Changing a minibinder against a SET domain-containing protein

The target was a SET domain-containing protein from a marine sediment metagenome, possibly just one domain of it.

Target sequence: MADNRDYRVRAFLYIENEGIALGLYDHVLEQKEDAVDINPDTPHAEMRLVEFGDAHIVEYDLAFPPEEQGKARGLFNHSKNINAVKYPDAEEGMQTGYVSLERCGHRIKESCEIIERYDVE

Starting minibinder sequence: MLKEQLDLLKELGAEIEAAKSLEKDGREYLMAMMKHDGEYFSVGMSYDFEDKDLFSVIREISEERFRKLVRRLR

Folding the sequences together gives this model.
């Protein structure tokens, strides 16, 4: 049985530093070009940047075809290591949330298996 | 809607020390700082009103980080 399921990356991150939040959001936007539409009946727009008090919430849910596994893993790794993405003037990160990498049924999210989940701190 | 989820946590014995919510573009977002049985948690949620899809994450954090986040949400 060939594993032809899509890779799905999901995240919900509360990020105090605006530069880090914008940087992550821009990175996700770049990866979206190679993402596939998980629900063909509803255009996929599963990425958001929301001002939340003095901080920001970055939320995304993107799926990639099997040939783009590297992009999915790269996005997952970037998000779990968001603290290592520092701007010169940024305070130490006050961010919390999680990111998961999953395998799901092609184009339809009937079944997903979590490959890896990371609680961001 | 997300306040209902917080109320459920309170019924289970959780103490919510700070919470903030926001509604934007058909979704509700919530962050809350929760204590339960001497442990400290951050609670993040979002709810899509059209799809009726609830996303939630509850994670244990250190007391130091909890105190900082409480100050940020107040």
């Amino acid at each position: 049985m060939a594993d032809n399921r899509d890779y799905r990356v999901r995240a919900f991150l509360y990020i105090e530093n605006e530069g880090i939040a914008l940087g992550l959001y821009d990175h996700v936007l770049e990866q979206k070009e190679d993402a596939v539409d998980i629900n063909p009946d509803t255009p996929h727009a599963e990425m958001r940047l929301v001002e939340f008090g003095d901080a920001h919430i970055v939320e995304y849910d993107l799926a990639f075809p099997p040939e783009e596994q590297g992009k999915a893993r790269g996005l997952f790794n970037h998000s779990k290591n968001i603290n290592a993405v520092k701007y010169p003037d940024a305070e130490e990160g006050m961010q919390t949330g999680y990111v998961s990498l999953e395998r799901c049924g092609h184009r339809i999210k009937e079944s997903c298996e979590i490959i890896e989940r990371y609680d961001v701190e | 809607m997300l306040k209902e989820q917080l109320d459920l946590l309170k019924e289970l014995g959780a103490e919510i020390e700070a919470a903030k919510s926001l509604e934007k573009d058909g979704r509700e977002y919530l962050m809350a700082m929760m204590k339960h049985d001497g442990e400290y948690f951050s609670v993040g949620m979002s709810y899509d009103f059209e799809d009726k899809d609830l996303f939630s994450v509850i994670r244990e954090i250190s007391e130091e980080r909890f105190r900082k986040l409480v100050r940020r949400l107040r």

Every structure and outcome here reflects how a prediction model saw the interface, and none was measured in a laboratory.

1. K20F/M31L/L69Q underperformed the starting binder in silico. It put a ring on the binder's first strand, a branched side chain on its second strand and a polar one on its second helix. Neither sequence could be placed reliably on the target, so contacts offered no explanation, and the start remained the working design.

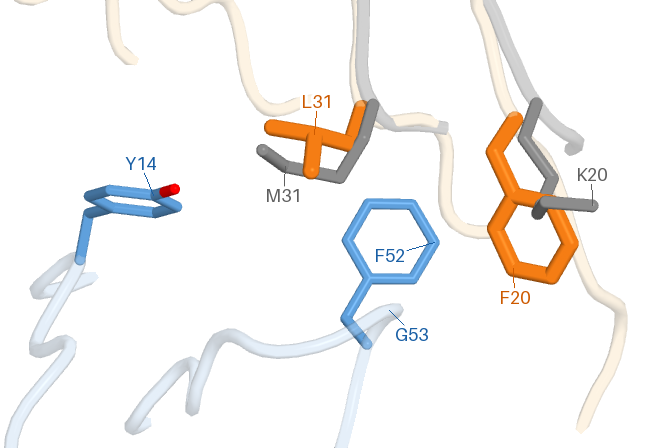
M31L and K20F near target Tyr14, Phe52 and Gly53, with the old binder laid onto the new pose, old side chains in gray, new ones in orange and target residues in blue. Each close-up shows one of several predicted models, with close polar atoms joined by dashes; the text follows the consensus of the predictions, so the two can differ.

2. K20V/L22F/R59L scored below the working design. Two hydrophobic side chains replaced positive ones, on the binder's first strand and in a loop, while Leu22 became aromatic. The binder's position stayed uncertain, leaving the decline unexplained.

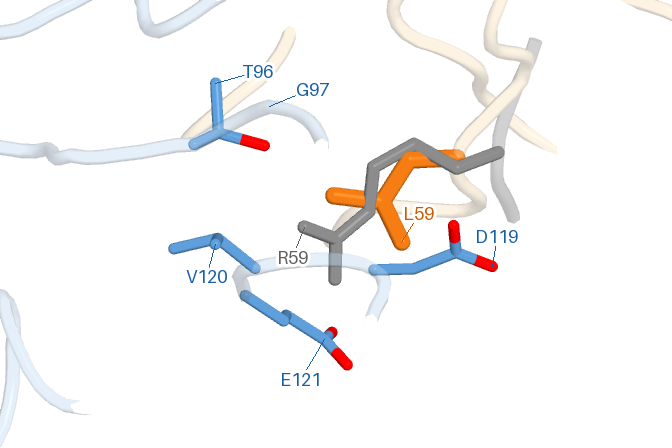
R59L beside target Thr96, Gly97, Asp119, Val120 and Glu121.

3. L30I/R65L was predicted to be harmful. One change rearranged the branching of a side chain on the binder's second strand, and the other removed a charge from its second helix. With no dependable pose before or after, neither could be tied to a contact.

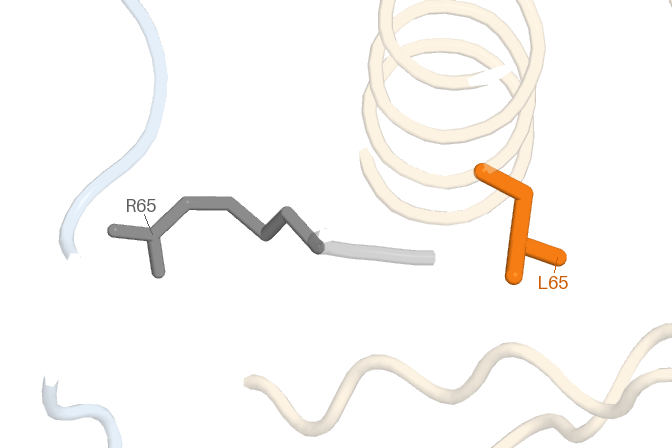
R65L, with the old binder laid onto the new pose and no target residue close enough to draw.

4. With M31V/R59K, predicted binding was essentially unchanged. Both changes were conservative, keeping a hydrophobic residue on the binder's second strand and a positive charge in the loop. The pose remained unresolved, and the variant was not kept.

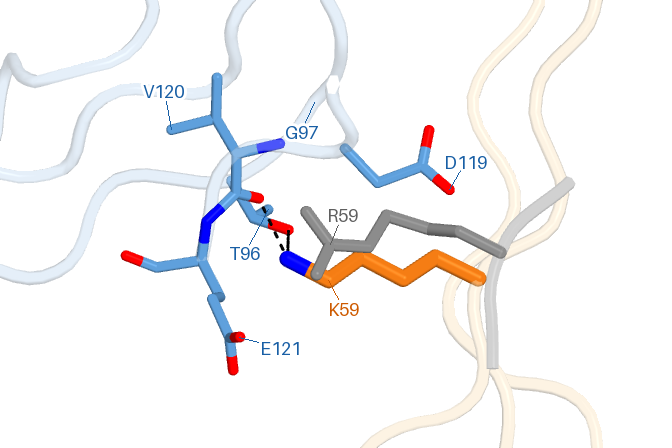
R59K beside target Thr96, Gly97, Asp119, Val120 and Glu121.

5. R72Y/L73F weakened the modelled interaction. It placed neighboring aromatic rings at the end of the binder's second helix, at the cost of a positive charge. The complex was still too uncertain to show why this fared worse.

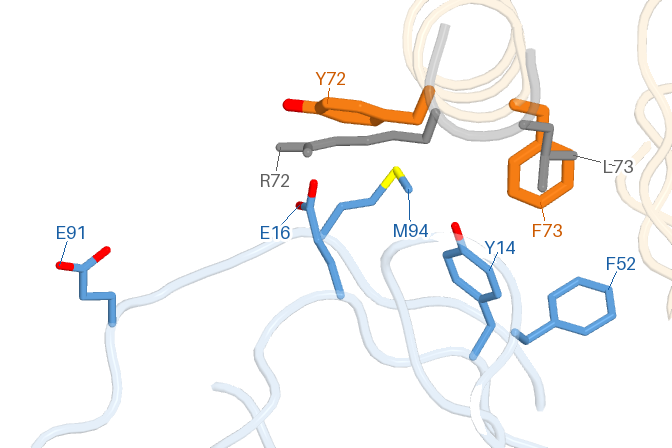
R72Y and L73F near target Tyr14, Glu16, Phe52, Glu91 and Met94.

6. L30M/K68R outperformed the working design in silico and replaced it. The binder now had a credible pose. Its Arg68, on the second helix, formed a salt bridge with target Glu16 and lay against target Met94, while its Met30, on the second strand, only grazed target Phe52. Arginine reaches a little farther than lysine and offers more hydrogen-bond donors, which may have helped anchor the helix, although the two changes were not tested separately.

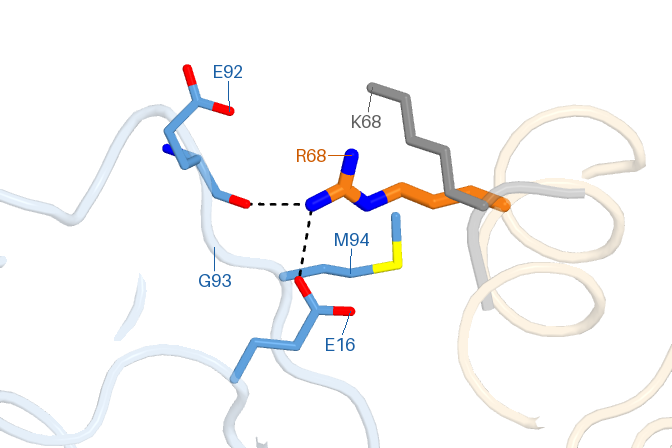
K68R among target Glu16, Glu92, Gly93 and Met94.

7. S42E/R72E reduced predicted binding, and the pose became unreliable. In the working design, Arg72 on the second helix had rested against target Glu16 and formed a salt bridge with it, while Ser42 on the third strand had brushed target Thr96. Glutamate at 72 would face a like charge, a plausible cause of the decline, though the new acid at 42 could also have contributed.

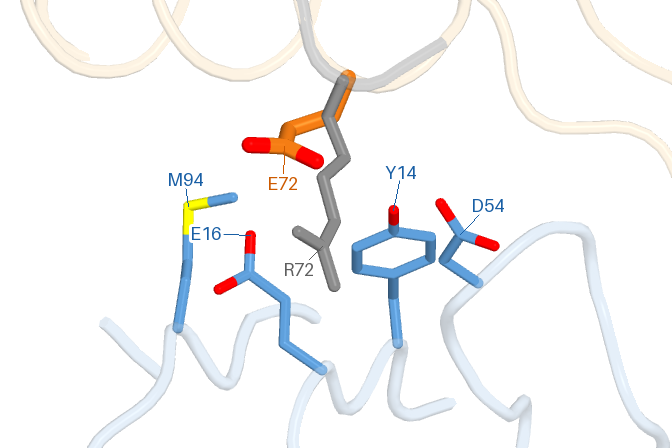
R72E near target Tyr14, Glu16, Asp54 and Met94.

8. Y29D/I58V scored far below the working design, with no trustworthy placement on the target. Binder Tyr29, on the second strand, had covered target Val50, Phe52 and Ile57, whereas the binder's loop residue Ile58 had made only slight contact with target Arg117. A short, charged aspartate is a poor substitute for a ring on a hydrophobic patch, making Y29D the likelier cause.

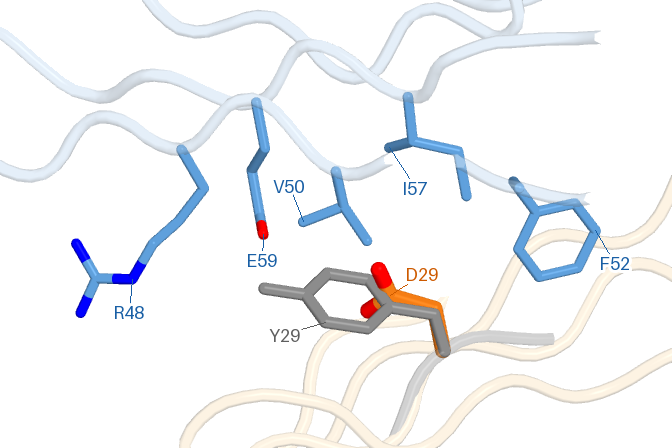
Y29D near target Arg48, Val50, Phe52, Ile57 and Glu59, with the variant laid onto the earlier design's pose.

9. M31H/R65E was predicted to be very harmful, and the binder lost its defined pose. Its Met31 had nestled among target Phe12, Tyr14 and Phe52. Its Arg65 had lain against target Met94 and Glu121 and hydrogen-bonded to the backbone of target Gln95. Either change could have been responsible: histidine brought polarity into an aromatic cluster, and glutamate brought negative charge beside an acid.

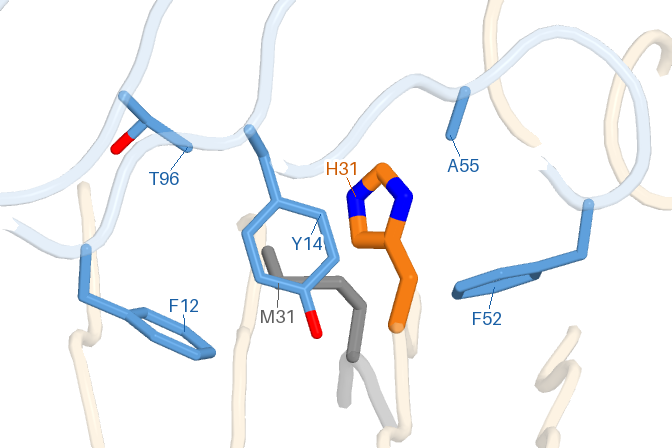
M31H among target Phe12, Tyr14, Phe52, Ala55 and Thr96.

10. L22F/R59E underperformed in silico, though it kept a pose. Binder Phe22 contacted target Phe52, as leucine had. Binder Glu59 still lay against target Gly97 and Asp119, and it gained hydrogen bonds to target Thr96 and the Gly97 backbone. However, the former arginine's salt bridge to target Glu121 and hydrogen bond to the target Val120 backbone disappeared, as did the bridge between binder Arg68 and target Glu16. New hydrogen bonds evidently did not ensure a better design, perhaps because an acid now sat near acids.

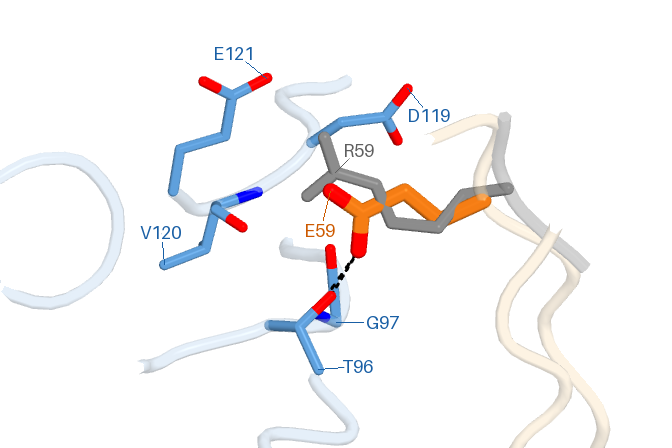
R59E beside target Thr96, Gly97, Asp119, Val120 and Glu121.

11. With R27K/M31F/S46D, the modelled interaction became much weaker and the pose doubtful. Binder Arg27, on the second strand, had formed a salt bridge with target Glu59 despite lying against the like-charged target Arg48. Binder Ser46, on the third strand, had hydrogen-bonded to that same glutamate, which aspartate would tend to repel. Phenylalanine at 31 may also have crowded the target rings that methionine had fitted between.

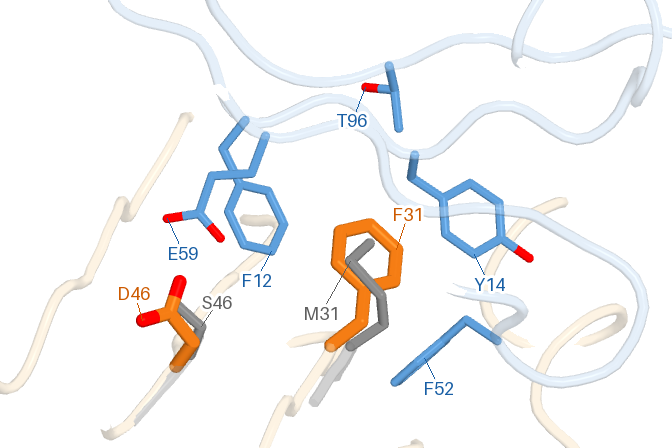
M31F and S46D near target Phe12, Tyr14, Phe52, Glu59 and Thr96.

12. S42P/I58L sharply reduced predicted binding and left no reliable pose. Binder Ser42 and Ile58 had only skimmed target Thr96 and Arg117, respectively, so lost contacts hardly explained the size of the drop. Proline lacks the backbone hydrogen used in strand pairing, and at 42 it may have disturbed the binder's own sheet.

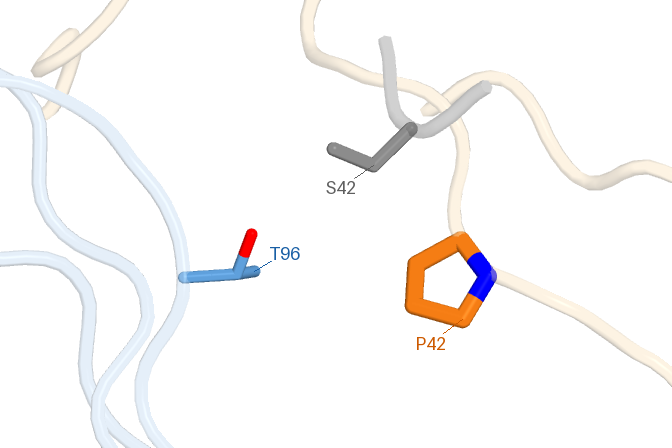
S42P beside target Thr96, with the variant laid onto the earlier design's pose.

13. L22P/R27A/S42A fell far below the working design in silico, and its placement was uncertain. Proline entered the binder's first strand where leucine had met target Phe52. Alanine at 27 could not preserve the salt bridge to target Glu59, while alanine at 42 replaced a residue with only marginal contact. A distorted strand and a missing charge were both plausible causes.

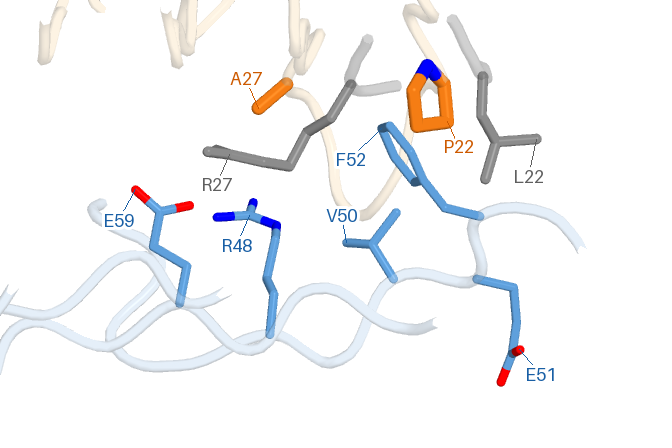
L22P and R27A near target Arg48, Val50, Glu51, Phe52 and Glu59.

14. M31G/R59Q/L73F was predicted to be strongly harmful, and no convincing pose survived. Glycine removed the binder side chain that had sat among target Phe12, Tyr14 and Phe52, probably leaving a gap and loosening the strand. Glutamine gave up the charge that had paired with target Glu121. Phenylalanine enlarged binder Leu73, previously at the fringe of target Tyr14 and Phe52. Their separate effects could not be distinguished.

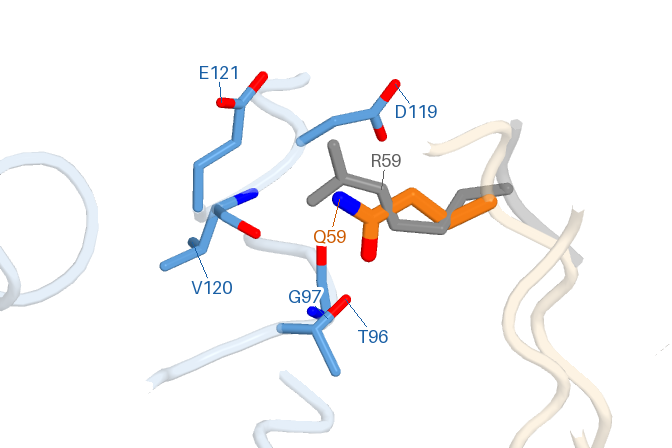
R59Q near target Thr96, Gly97, Asp119, Val120 and Glu121, with the variant laid onto the earlier design's pose.

15. K24H/R59P greatly improved predicted binding and became the working design. On the binder's first strand, His24 settled against target Val50, which lysine had scarcely reached, and binder Tyr29 gained contact with target Phe12. Pro59 stayed against target Gly97 and Asp119 but gave up arginine's links to target Val120 and Glu121, showing that this salt bridge was dispensable. Unlike the prolines tried in strands, this one sat in a loop, where it may have fixed a useful backbone shape. The better contact at 24 could also have supplied the gain.

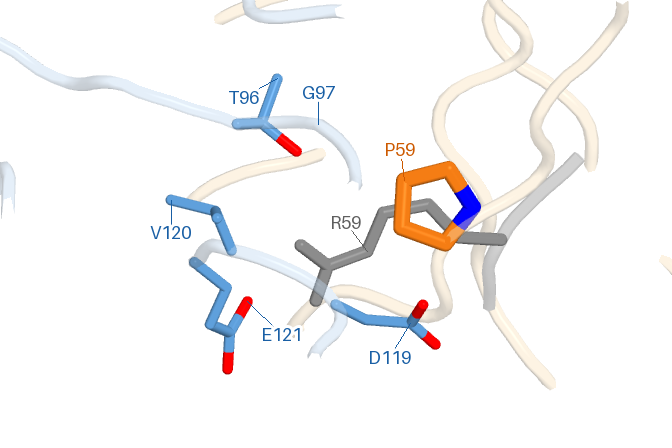
R59P beside target Thr96, Gly97, Asp119, Val120 and Glu121.

16. L22K/M31V/S42L scored above the working design and was carried forward. Binder Lys22 kept the contact with target Phe52 and added a hydrogen bond to the target Glu51 backbone. Val31 retained methionine's aromatic partners, and Leu42 lay against target Tyr14 and Thr96, where serine had only brushed the latter. Binder Glu60 gained a backbone hydrogen bond to target Asp119, and binder Arg65 traded its contact with target Met94 for contact and a hydrogen bond with Gly93. Binder Tyr29 and Phe55 both lost touch with target Phe12. Fuller hydrophobic coverage and the new hydrogen bonds may together have outweighed those losses.

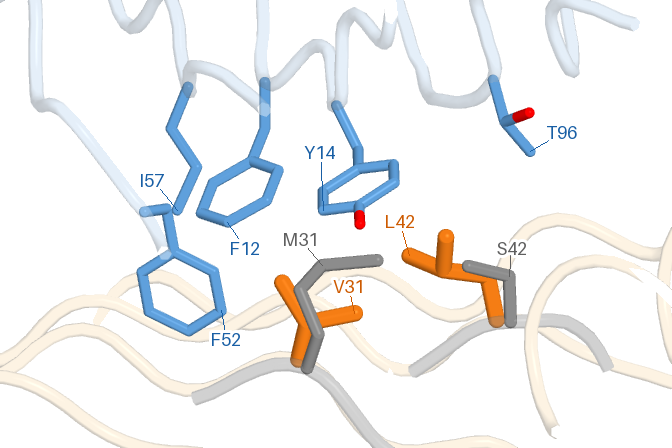
M31V and S42L among target Phe12, Tyr14, Phe52, Ile57 and Thr96.

17. G44Q/I61V/L73F greatly underperformed the working design in silico. Gln44, on the binder's third strand, pressed against target Phe12 and hydrogen-bonded to its backbone, where glycine had hardly made contact. Binder Phe73 added target Phe52 to its contact with Tyr14, but the shorter Val61 no longer held against target Glu121. The pose shifted: binder Lys20 met target Gly53, and binder Tyr29 and Leu54 met target Phe12. Meanwhile binder Val31 and Leu42 lost target Tyr14, and binder Phe55 lost target Arg10. The added bulk may have pushed the sheet out of its better fit.

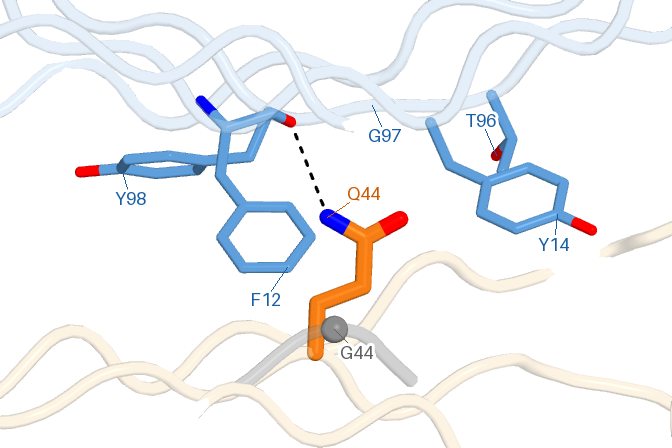
G44Q near target Phe12, Tyr14, Thr96, Gly97 and Tyr98.

18. S62E/R65L/R68E made the modelled interaction far weaker. The binder's loop residue Ser62 had hydrogen-bonded to target Glu121, whereas glutamate found no steady partner. Binder Arg65 had bonded to target Thr96 and the backbones of Gly93 and Gln95, and binder Arg68 to target Glu16 and the Gly93 backbone. Their replacements merely leaned on target Met94, as did binder Leu69 and Arg72. Binder Val31 and Leu42 also lost target Tyr14, and Leu42 lost target Thr96. Removing these hydrogen-bond donors probably unseated the helix and the neighboring sheet.

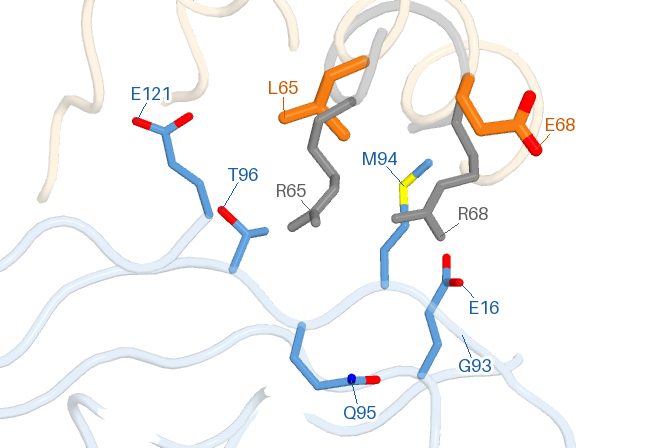
R65L and R68E near target Glu16, Gly93, Met94, Gln95, Thr96 and Glu121.

19. Y29K/I61Y was predicted to be severely harmful, leaving the pose undetermined. Binder Tyr29 had spanned target Arg48, Val50, Phe52, Ile57 and Glu59, hydrogen-bonding to the last. Lysine could not offer that broad, flat surface, while tyrosine at 61 may have been too bulky where isoleucine had met target Glu121. Both charged replacements for Tyr29 accompanied large losses, suggesting that the ring mattered, though neither was tested alone.

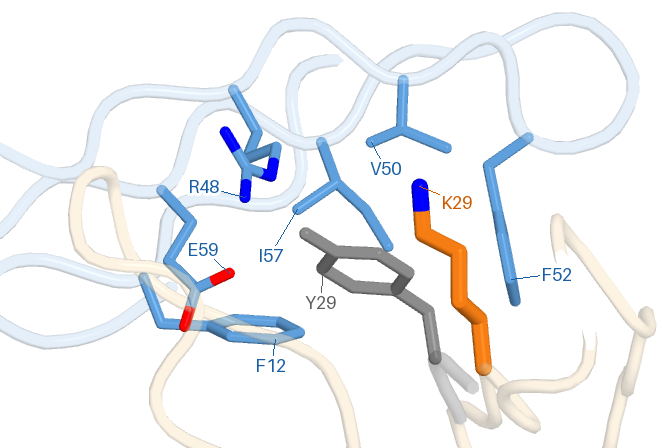
Y29K near target Phe12, Arg48, Val50, Phe52, Ile57 and Glu59, with the variant laid onto the earlier design's pose.

The best design overall was variant 16, which carried L22K/K24H/L30M/M31V/S42L/R59P/K68R. It scored far above the start, and its interface was predicted with confidence.

Final sequence: MLKEQLDLLKELGAEIEAAKSKEHDGREYMVAMMKHDGEYFLVGMSYDFEDKDLFSVIPEISEERFRRLVRRLR

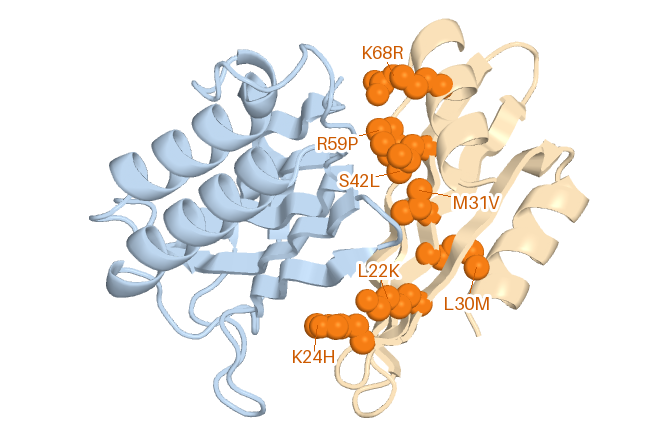
The final complex, with the target in pale blue, the binder in pale orange and side chains that differ from the start as orange spheres.

Against this target, the predictions favored close hydrophobic coverage of the strands bearing Phe12, Tyr14, Val50, Phe52, Ile57 and Tyr98. The binder supplied a broad ring at Tyr29, aliphatic side chains at Val31, Leu42, Val57, Leu69 and Leu73, and another ring at Phe55. At the edge, its His24 met target Val50, and the stems of its Lys20 and Lys22 met target Phe52.

Around that patch, the predictions favored positive charges and hydrogen-bond donors. Binder Arg65, Arg68 and Arg72 engaged target Glu16, Asp54 and the loop from Gly93 to Thr96. Binder Arg27 paired with target Glu46, and binder Ser46 and Tyr29 bonded to target Glu59. The binder loop from Pro59 to Ser62 followed target Asp119 and Glu121 through snug contact and hydrogen bonds, with no need for a positive charge at 59.

The predictions disfavored variants with acids facing the target's acidic residues, charged replacements for Tyr29, proline within binder strands, a ring or glycine at 31, or extra bulk at 44 and 73. Since every variant combined changes, these preferences were inferred from groups of changes and remain uncertain for any one position.